Nanobody mutants against the enterocin A immunity protein

Target, the bacterial enterocin A immunity protein: MKWFAGGSERSVKALELIQNLQNSIEGKSEQKEISQLFQRYQSELESNASSVPFILSRMNVELFEVLTKHKINLSSEQLELLKELQKLSQIRYGY

Starting nanobody, numbered sequentially along the chain: EVQLVESGGGLVQAGGSLRLSCVASGIILKSYLVAWYRQPPGNERDWVATIFQDLTVYADSVKGRFTVSRDNAKNTLYLQMNSLEPEDTATYYCWDNKHDIWGQGTLVTVSS

In silico complex, binder last:
Amino acid sequence: MKWFAGGSERSVKALELIQNLQNSIEGKSEQKEISQLFQRYQSELESNASSVPFILSRMNVELFEVLTKHKINLSSEQLELLKELQKLSQIRYGY
Amino acid sequence: EVQLVESGGGLVQAGGSLRLSCVASGIILKSYLVAWYRQPPGNERDWVATIFQDLTVYADSVKGRFTVSRDNAKNTLYLQMNSLEPEDTATYYCWDNKHDIWGQGTLVTVSS
Repeated sequence: MKWFAGGSERSVKALELIQNLQNSIEGKSEQKEISQLFQRYQSELESNASSVPFILSRMNVELFEVLTKHKINLSSEQLELLKELQKLSQIRYGY
Repeated sequence: EVQLVESGGGLVQAGGSLRLSCVASGIILKSYLVAWYRQPPGNERDWVATIFQDLTVYADSVKGRFTVSRDNAKNTLYLQMNSLEPEDTATYYCWDNKHDIWGQGTLVTVSS
């Protein structure tokens, strides 16, 4: 059990951060596009289709495009969640 | 009070280059998602580029020609524009996501 935690630990952390972001953006029409975006990347993380940094790098690009095109304001809490996600996406080898 | 002030616009010949600046006060740009937009005459504002931490993202129309960067010591956001075309003519704005604050804009005119 614990020997699987290393690689899956980063995936679990990423999924936790994404779920917290998802919960925090309820109630706006632009939330639907962001929610669908998060669901797609959650599925990729769960399937282990590629490494966590590569999945998150693609998600960050798409997310920033949506946030800026729709001028979606983020709270301080949401910005901290994004900072944590970016740290996971910057790990090149196996994380 | 949060303020963003754009500068560096002007008249430039097609194929030329220009660097825009956005000086911030009341916030530390490094901590926020900030973006450049442009508004062509008679049109809506279009997104140009975004920077957050070390991640930069560009609209397809400017990829390879424009570069966004940030000088944290000067609390300033830059937009380096190369290979300018007449369709790049617009008023350019910087925008801070957290506070939903815009600058007053700086006009760029690209002549053919």

None of these binders was made or assayed, and all structures and effects on binding are predictions.

Mutant 1. Ser31→Asp + Thr50→Leu. In the starting nanobody, Ser31 in CDR1 had no stable contact, and Thr50 in CDR2 hydrogen-bonded to target Thr68. The mutant came out far ahead in the prediction and became the parent sequence. Asp31 formed a salt bridge with target Lys83, while Leu50 lay against target Phe64 and Thr68. Charge pairing and better cover of an aromatic ring could both have helped, although their shares could not be separated.

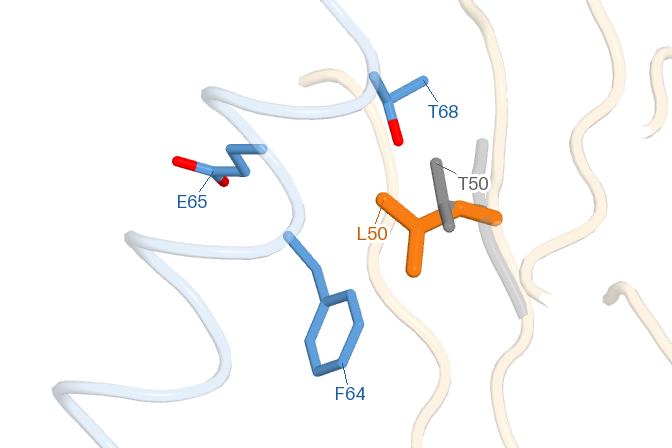
Thr50→Leu beside target Phe64, Glu65 and Thr68, with the old side chain gray, the new one orange and target residues blue. Dashes in these pictures mark polar contacts in a single prediction; only those that persist from model to model count as bonds in the text.

Mutant 2. Tyr32→Asp + Val57→Lys. Tyr32 in CDR1 had rested on target Leu79, and Val57 in CDR2 on target Val61 and Glu65. By the model, this mutant was much less likely to bind than the parent sequence. No reliable binding arrangement emerged. Both mutations brought charge next to nonpolar helix residues, where shedding water would probably be costly.

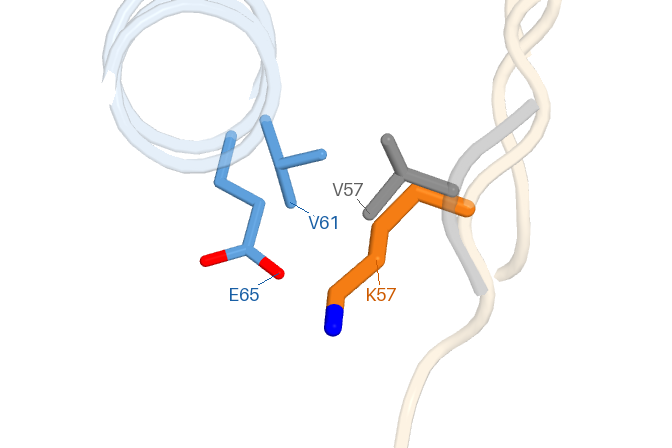
Val57→Lys with target Val61 and Glu65.

Mutant 3. Ala35→Gln. The small CDR1 alanine had only grazed target Thr68. The mutant came out behind in the prediction. Gln35 hydrogen-bonded to that threonine, but binder Leu50 lost contact with it, and binder Trp47 and Asp100 left target Glu65 and Asn73, respectively. The longer side chain apparently disturbed more packing than its hydrogen bond was worth.

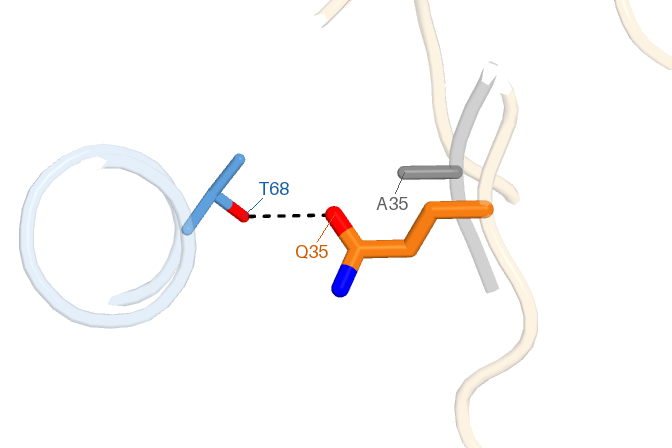
Ala35→Gln next to target Thr68.

Mutant 4. Leu50→Thr + Val57→His. Leu50 had covered target Phe64 and Thr68, and Val57 had met target Val61 and Glu65. The prediction put the pair far behind the parent sequence. Thr50 regained its hydrogen bond to target Thr68 but no longer reached Phe64, while His57 touched target Val61 and Phe64. Binder Tyr37 also stopped packing against the target threonine. Polar groups may have suited this helix face less well than aliphatic ones.

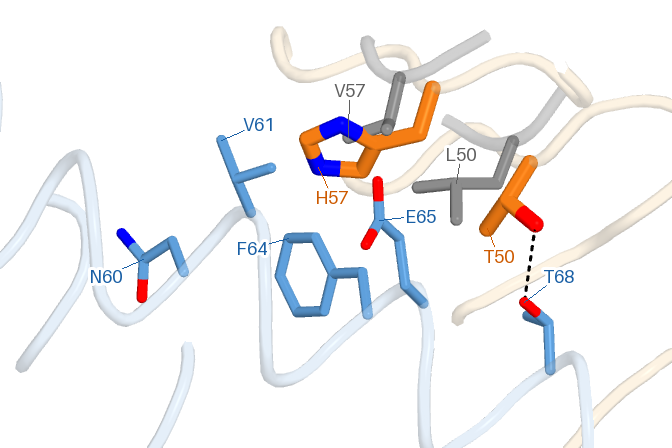
Val57→His + Leu50→Thr with target Asn60, Val61, Phe64, Glu65 and Thr68.

Mutant 5. Leu50→His + Asp100→Tyr. Leu50 had sat against target Phe64 and Thr68, and Asp100 in CDR3 against Asn73 in a target loop. Binding was much less likely, by the model. The complex could not be placed with confidence, so no contacts explained the result. Either rigid ring might have fitted poorly.

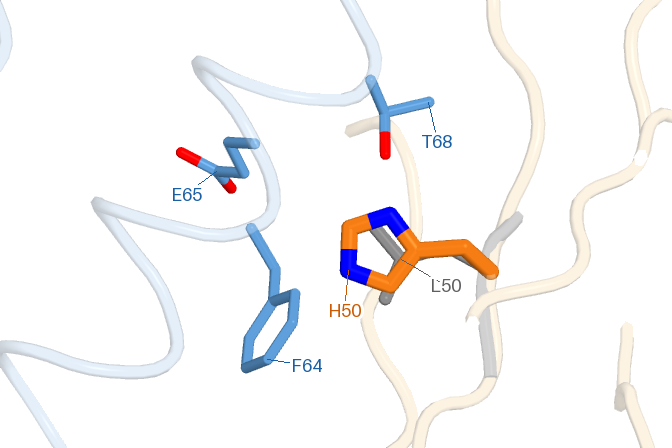
Leu50→His, laid onto the parent's pose, near target Phe64, Glu65 and Thr68.

Mutant 6. Leu50→Val + Asn97→Tyr. Leu50 had bridged target Phe64 and Thr68. Asn97 in CDR3 had hydrogen-bonded to the backbone of target Ile72 and Leu74, and through its own backbone to target Asn73. This mutant fell far behind in the prediction, with no dependable pose. Valine may have been too short to replace leucine, or tyrosine too large for the space beside the loop.

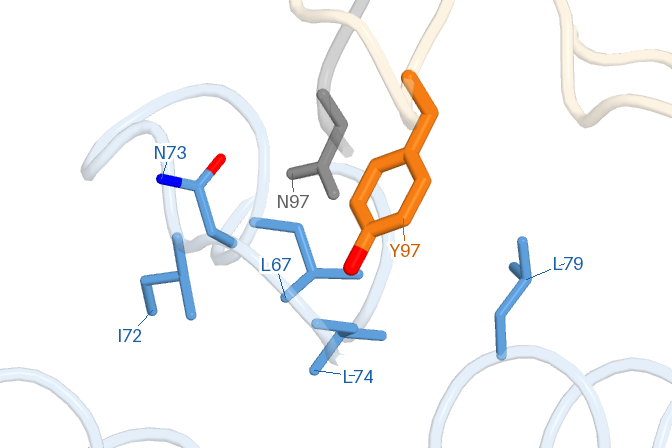
Asn97→Tyr among target Leu67, Ile72, Asn73, Leu74 and Leu79.

Mutant 7. Phe52→Tyr + Asn97→Val. Phe52 in CDR2 had nestled among target Phe64, Leu79, Leu82 and Lys83, while Asn97 had held the target's Ile72–Leu74 loop. The model rated the mutant much less likely to bind and found no convincing complex. A hydroxyl could have been unwelcome in the largely nonpolar pocket, and valine lacked the amide that bonded to the loop.

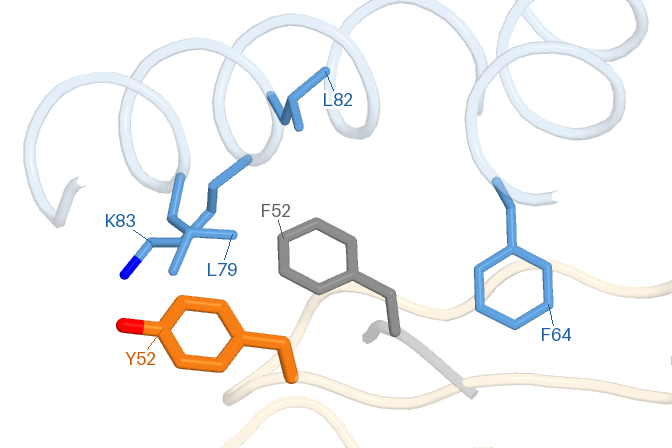
Phe52→Tyr with target Phe64, Leu79, Leu82 and Lys83.

Mutant 8. Asn97→Leu. The asparagine's amide had bonded to the backbone of target Ile72 and Leu74. The mutant came out far behind the parent sequence in the prediction, and its position on the target was uncertain. In this background, with Asp100 in the same CDR, leucine apparently could not make up for the missing hydrogen bonds.

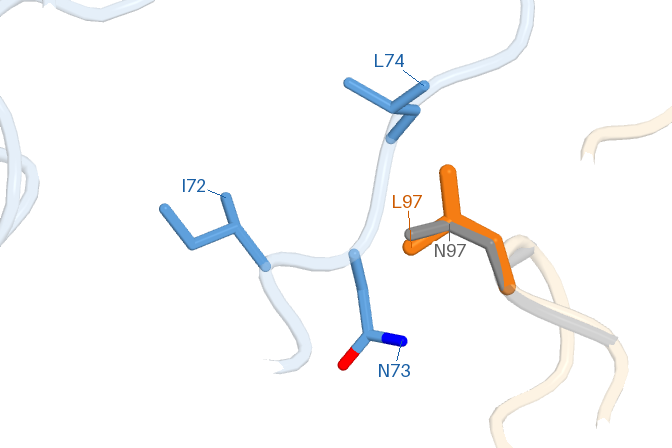
Asn97→Leu, laid onto the parent's pose, beside target Ile72, Asn73 and Leu74.

Mutant 9. Gln53→Met. This CDR2 glutamine had lain along target Lys83 and Gln86. By the model, the mutant was more likely to bind, and it became the parent sequence. Met53 kept those partners and also reached target Lys87, while neighboring binder Asp54 gained a hydrogen bond to target Gln86. Lysines have long hydrocarbon stems beneath their charged tips, which probably suited the flexible, nonpolar methionine.

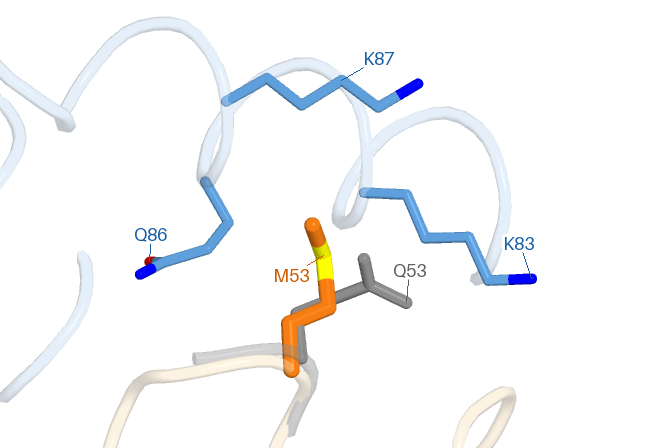
Gln53→Met along target Lys83, Gln86 and Lys87.

Mutant 10. Leu55→Arg + Val57→Met. In CDR2, Leu55 had touched target Asn60 and Phe64, and Val57 had touched target Val61. The pair landed far behind in the prediction. Arg55 hydrogen-bonded to target Ser57 and stayed on Phe64, and Met57 spread over target Val61, Phe64 and Glu65. However, binder Asp54 and Asn97 lost hydrogen bonds to target Gln86 and Asn73, respectively. The longer side chains may have unsettled the fit elsewhere.

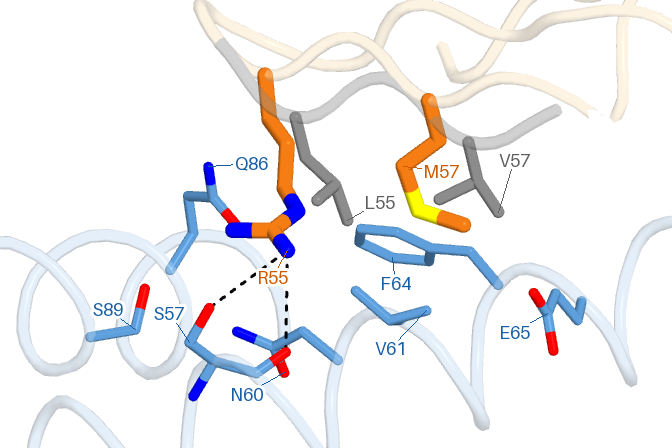
Leu55→Arg + Val57→Met with target Ser57, Asn60, Val61, Phe64, Glu65, Gln86 and Ser89.

Mutant 11. Tyr32→Gln + Leu50→Thr. Tyr32 had leaned on target Leu79, and Leu50 on target Phe64 and Thr68. The result was a mutant much less likely to bind, by the model. Gln32 hardly reached the target leucine, and Thr50 offered only its hydrogen bond to target Thr68. Both mutations withdrew nonpolar cover, a plausible cause of the decline.

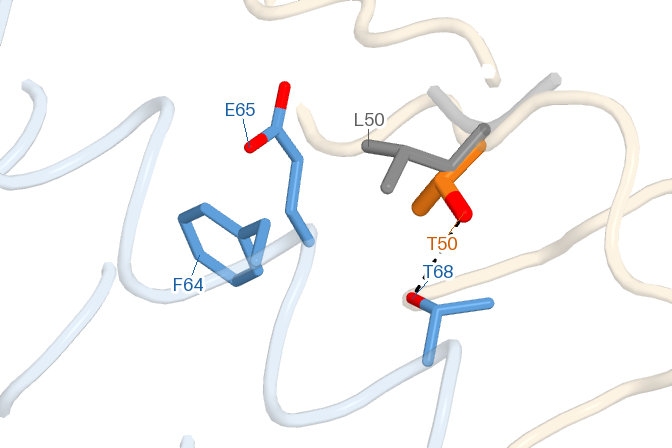
Leu50→Thr facing target Phe64, Glu65 and Thr68.

Mutant 12. Asn97→Leu + Asp100→Met. Asn97 had been hydrogen-bonded along the target's Ile72–Leu74 loop, and Asp100 had touched target Asn73. This mutant came out ahead in the prediction and became the parent sequence. Leu97 packed against target Leu67 and Leu74 and made a main-chain hydrogen bond with the latter. Met100 stayed on target Asn73, and the backbone of binder Arg45 bonded to target Lys71. Because Leu97 alone had fared badly in mutant 8, its value seemed to depend on context, most plausibly Met100, although Met53 had also arrived since then.

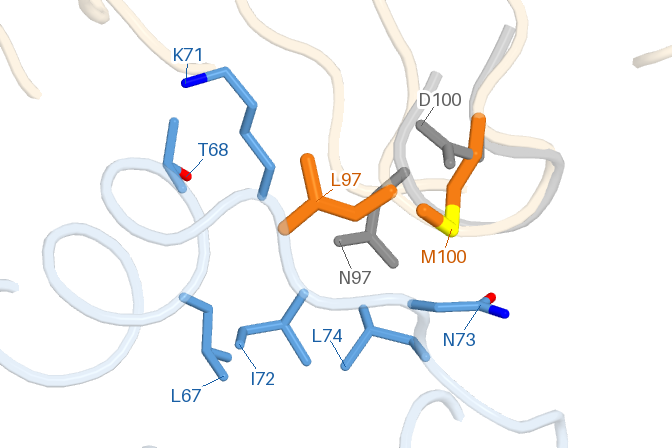
Asn97→Leu + Asp100→Met with target Leu67, Thr68, Lys71, Ile72, Asn73 and Leu74.

Mutant 13. Tyr32→Gln + Lys98→Tyr. Tyr32 had contacted target Leu79, and Lys98 in CDR3 had lain over target Ser75 and Ser76. The prediction left this mutant far behind the parent sequence. The nanobody shifted, bringing Tyr98 onto target Leu82 and Gln86 and leaving Gln32 just brushing that glutamine. Binder Arg45 and Trp95 lost hold of target Lys71. Removing the Tyr32 ring may have freed the binder to slide, though neither mutation was tested alone.

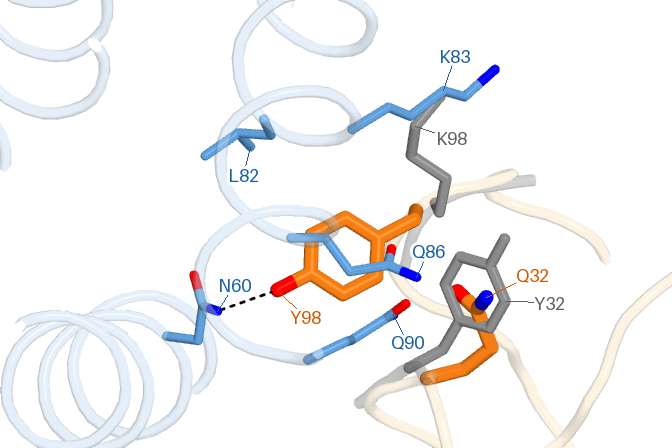
Lys98→Tyr + Tyr32→Gln, with the parent laid onto the mutant's pose, near target Asn60, Leu82, Lys83, Gln86 and Gln90.

Mutant 14. Tyr32→Gln + Met100→Asp. Tyr32 had sat on target Leu79, and Met100 on target Asn73. By the model, binding became much less likely. Both new residues made only marginal contact with those partners, and binder Leu97 lost its packing with target Leu67 and its main-chain bond to target Leu74. This fitted the idea that Met100 supported Leu97, but Gln32 could also have accounted for the drop.

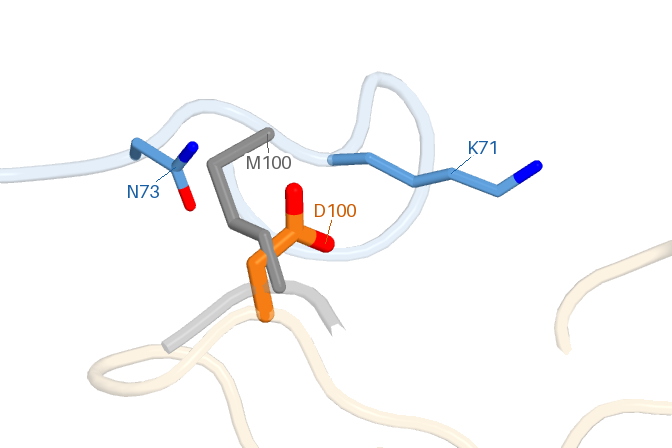
Met100→Asp near target Lys71 and Asn73.

Mutant 15. Trp95→His + Lys98→Tyr. In CDR3, Trp95 had pressed against target Lys71, and Lys98 against target Ser75 and Ser76. The prediction placed the mutant ahead, and it became the parent sequence. His95 had no lasting contact, but binder Leu97 now reached target Lys71. Tyr98 covered both serines and hydrogen-bonded to target Ser76. That bond or the room left by tryptophan may have helped. Compared with mutant 13, the result suggested that Tyr98 needed suitable company, such as the retained Tyr32.

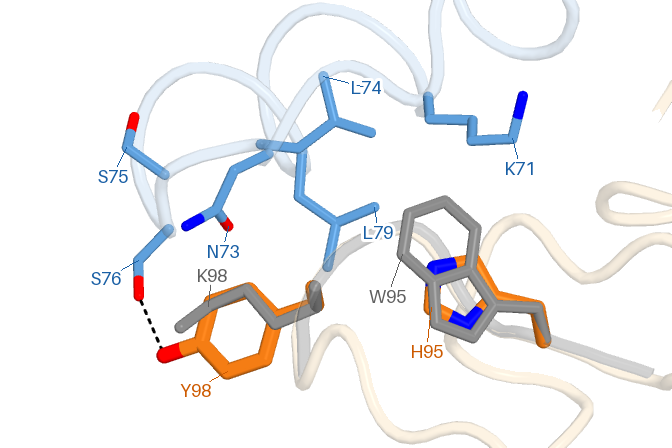
Lys98→Tyr + Trp95→His with target Lys71, Asn73, Leu74, Ser75, Ser76 and Leu79.

Mutant 16. Leu55→Ala + Tyr58→Asn. In CDR2, Leu55 had met target Val61, Phe64 and Gln86, whereas Tyr58 had only skimmed target Glu65. The mutant came out about level in the prediction, and the parent sequence was kept. Ala55 retained only target Phe64, Asn58 made no persistent contact, and binder Tyr98 lost its hydrogen bond to target Ser76. Neither large side chain, nor that bond, appeared essential.

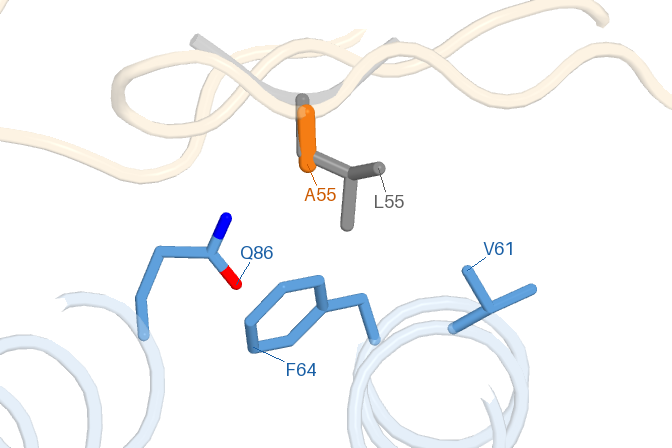
Leu55→Ala with target Val61, Phe64 and Gln86.

Mutant 17. Ala35→Asn + Tyr98→Glu. Ala35 had scarcely reached target Thr68, and Tyr98 had covered target Ser75 and Ser76, hydrogen-bonding to the latter. This mutant was much less likely to bind, by the model. Asn35 settled against the target threonine and Glu98 kept the same serine interactions, so the contacts did not explain the loss. Crowding at position 35 or the cost of desolvating glutamate might have contributed.

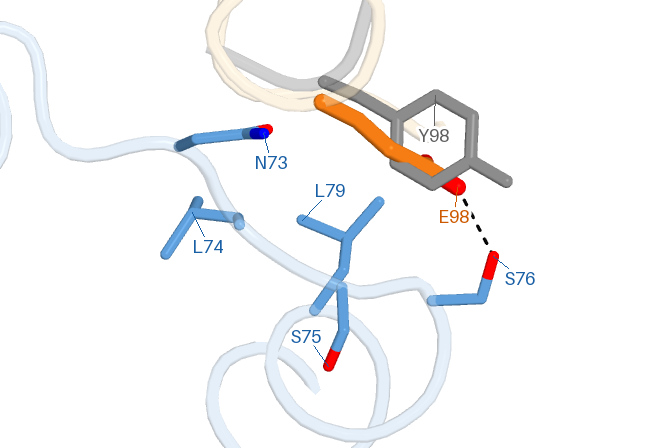
Tyr98→Glu beside target Asn73, Leu74, Ser75, Ser76 and Leu79.

Mutant 18. Tyr32→Lys + Leu33→Thr. These CDR1 neighbors had rested on target Leu79 and Phe64, respectively. The mutant finished far behind the parent sequence in the prediction. No trustworthy pose was obtained. Charged and polar replacements probably served the target's hydrophobic patch poorly.

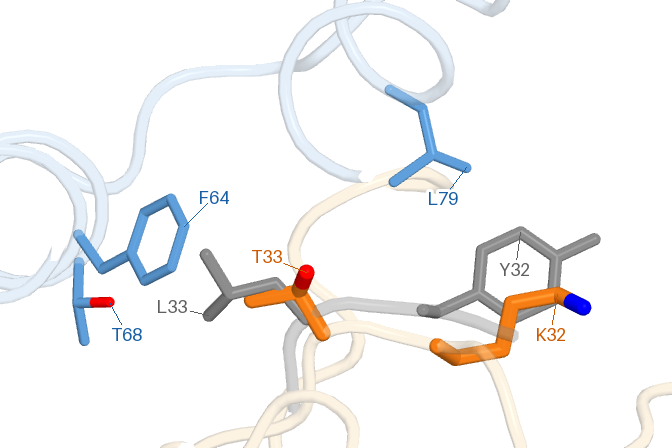
Leu33→Thr + Tyr32→Lys, laid onto the parent's pose, with target Phe64, Thr68 and Leu79.

The best design was mutant 15, which came out far ahead of the starting nanobody in the prediction and had a confidently modelled interface. It carried Ser31→Asp + Thr50→Leu + Gln53→Met + Trp95→His + Asn97→Leu + Lys98→Tyr + Asp100→Met.

Final sequence: EVQLVESGGGLVQAGGSLRLSCVASGIILKDYLVAWYRQPPGNERDWVALIFMDLTVYADSVKGRFTVSRDNAKNTLYLQMNSLEPEDTATYYCHDLYHMIWGQGTLVTVSS

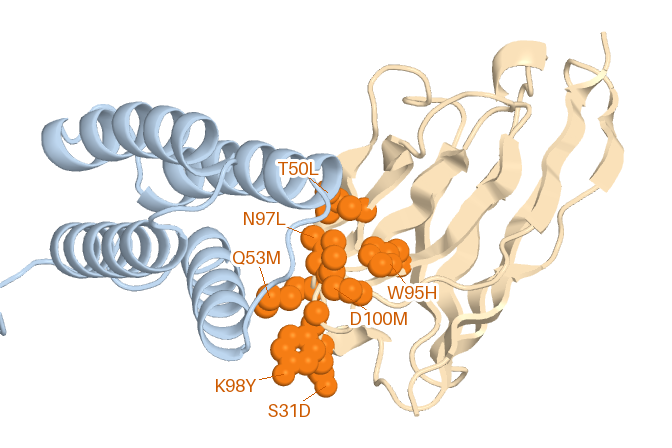
The whole final complex, with the target pale blue, the binder pale orange and side chains differing from the start as orange spheres.

The predictions favored nonpolar cover of the target's helical patch around Phe64, Leu79 and Leu82, supplied by binder Tyr32, Leu33, Leu50 and Phe52. Nearby, they favored Met53 along target Lys83 and Lys87, and a compact Val57 at target Val61. Binder Asp31 met target Lys83, though through its backbone in the final model. Framework residues Tyr37, Arg45, Trp47 and Trp102 held the target stretch from Glu65 to Lys71. At the adjoining target loop, the favored CDR3 combined Leu97 with Met100, and Tyr98 with the smaller His95.

The predictions disfavored larger polar residues at binder position 35, and Leu97 alongside Asp100. Every mutant that replaced Tyr32, Leu50 or Val57 also fell behind, although each carried a second mutation. Positions 55 and 58 tolerated smaller residues. Overall, the model preferred well-fitted nonpolar packing to extra hydrogen bonds gained at its expense.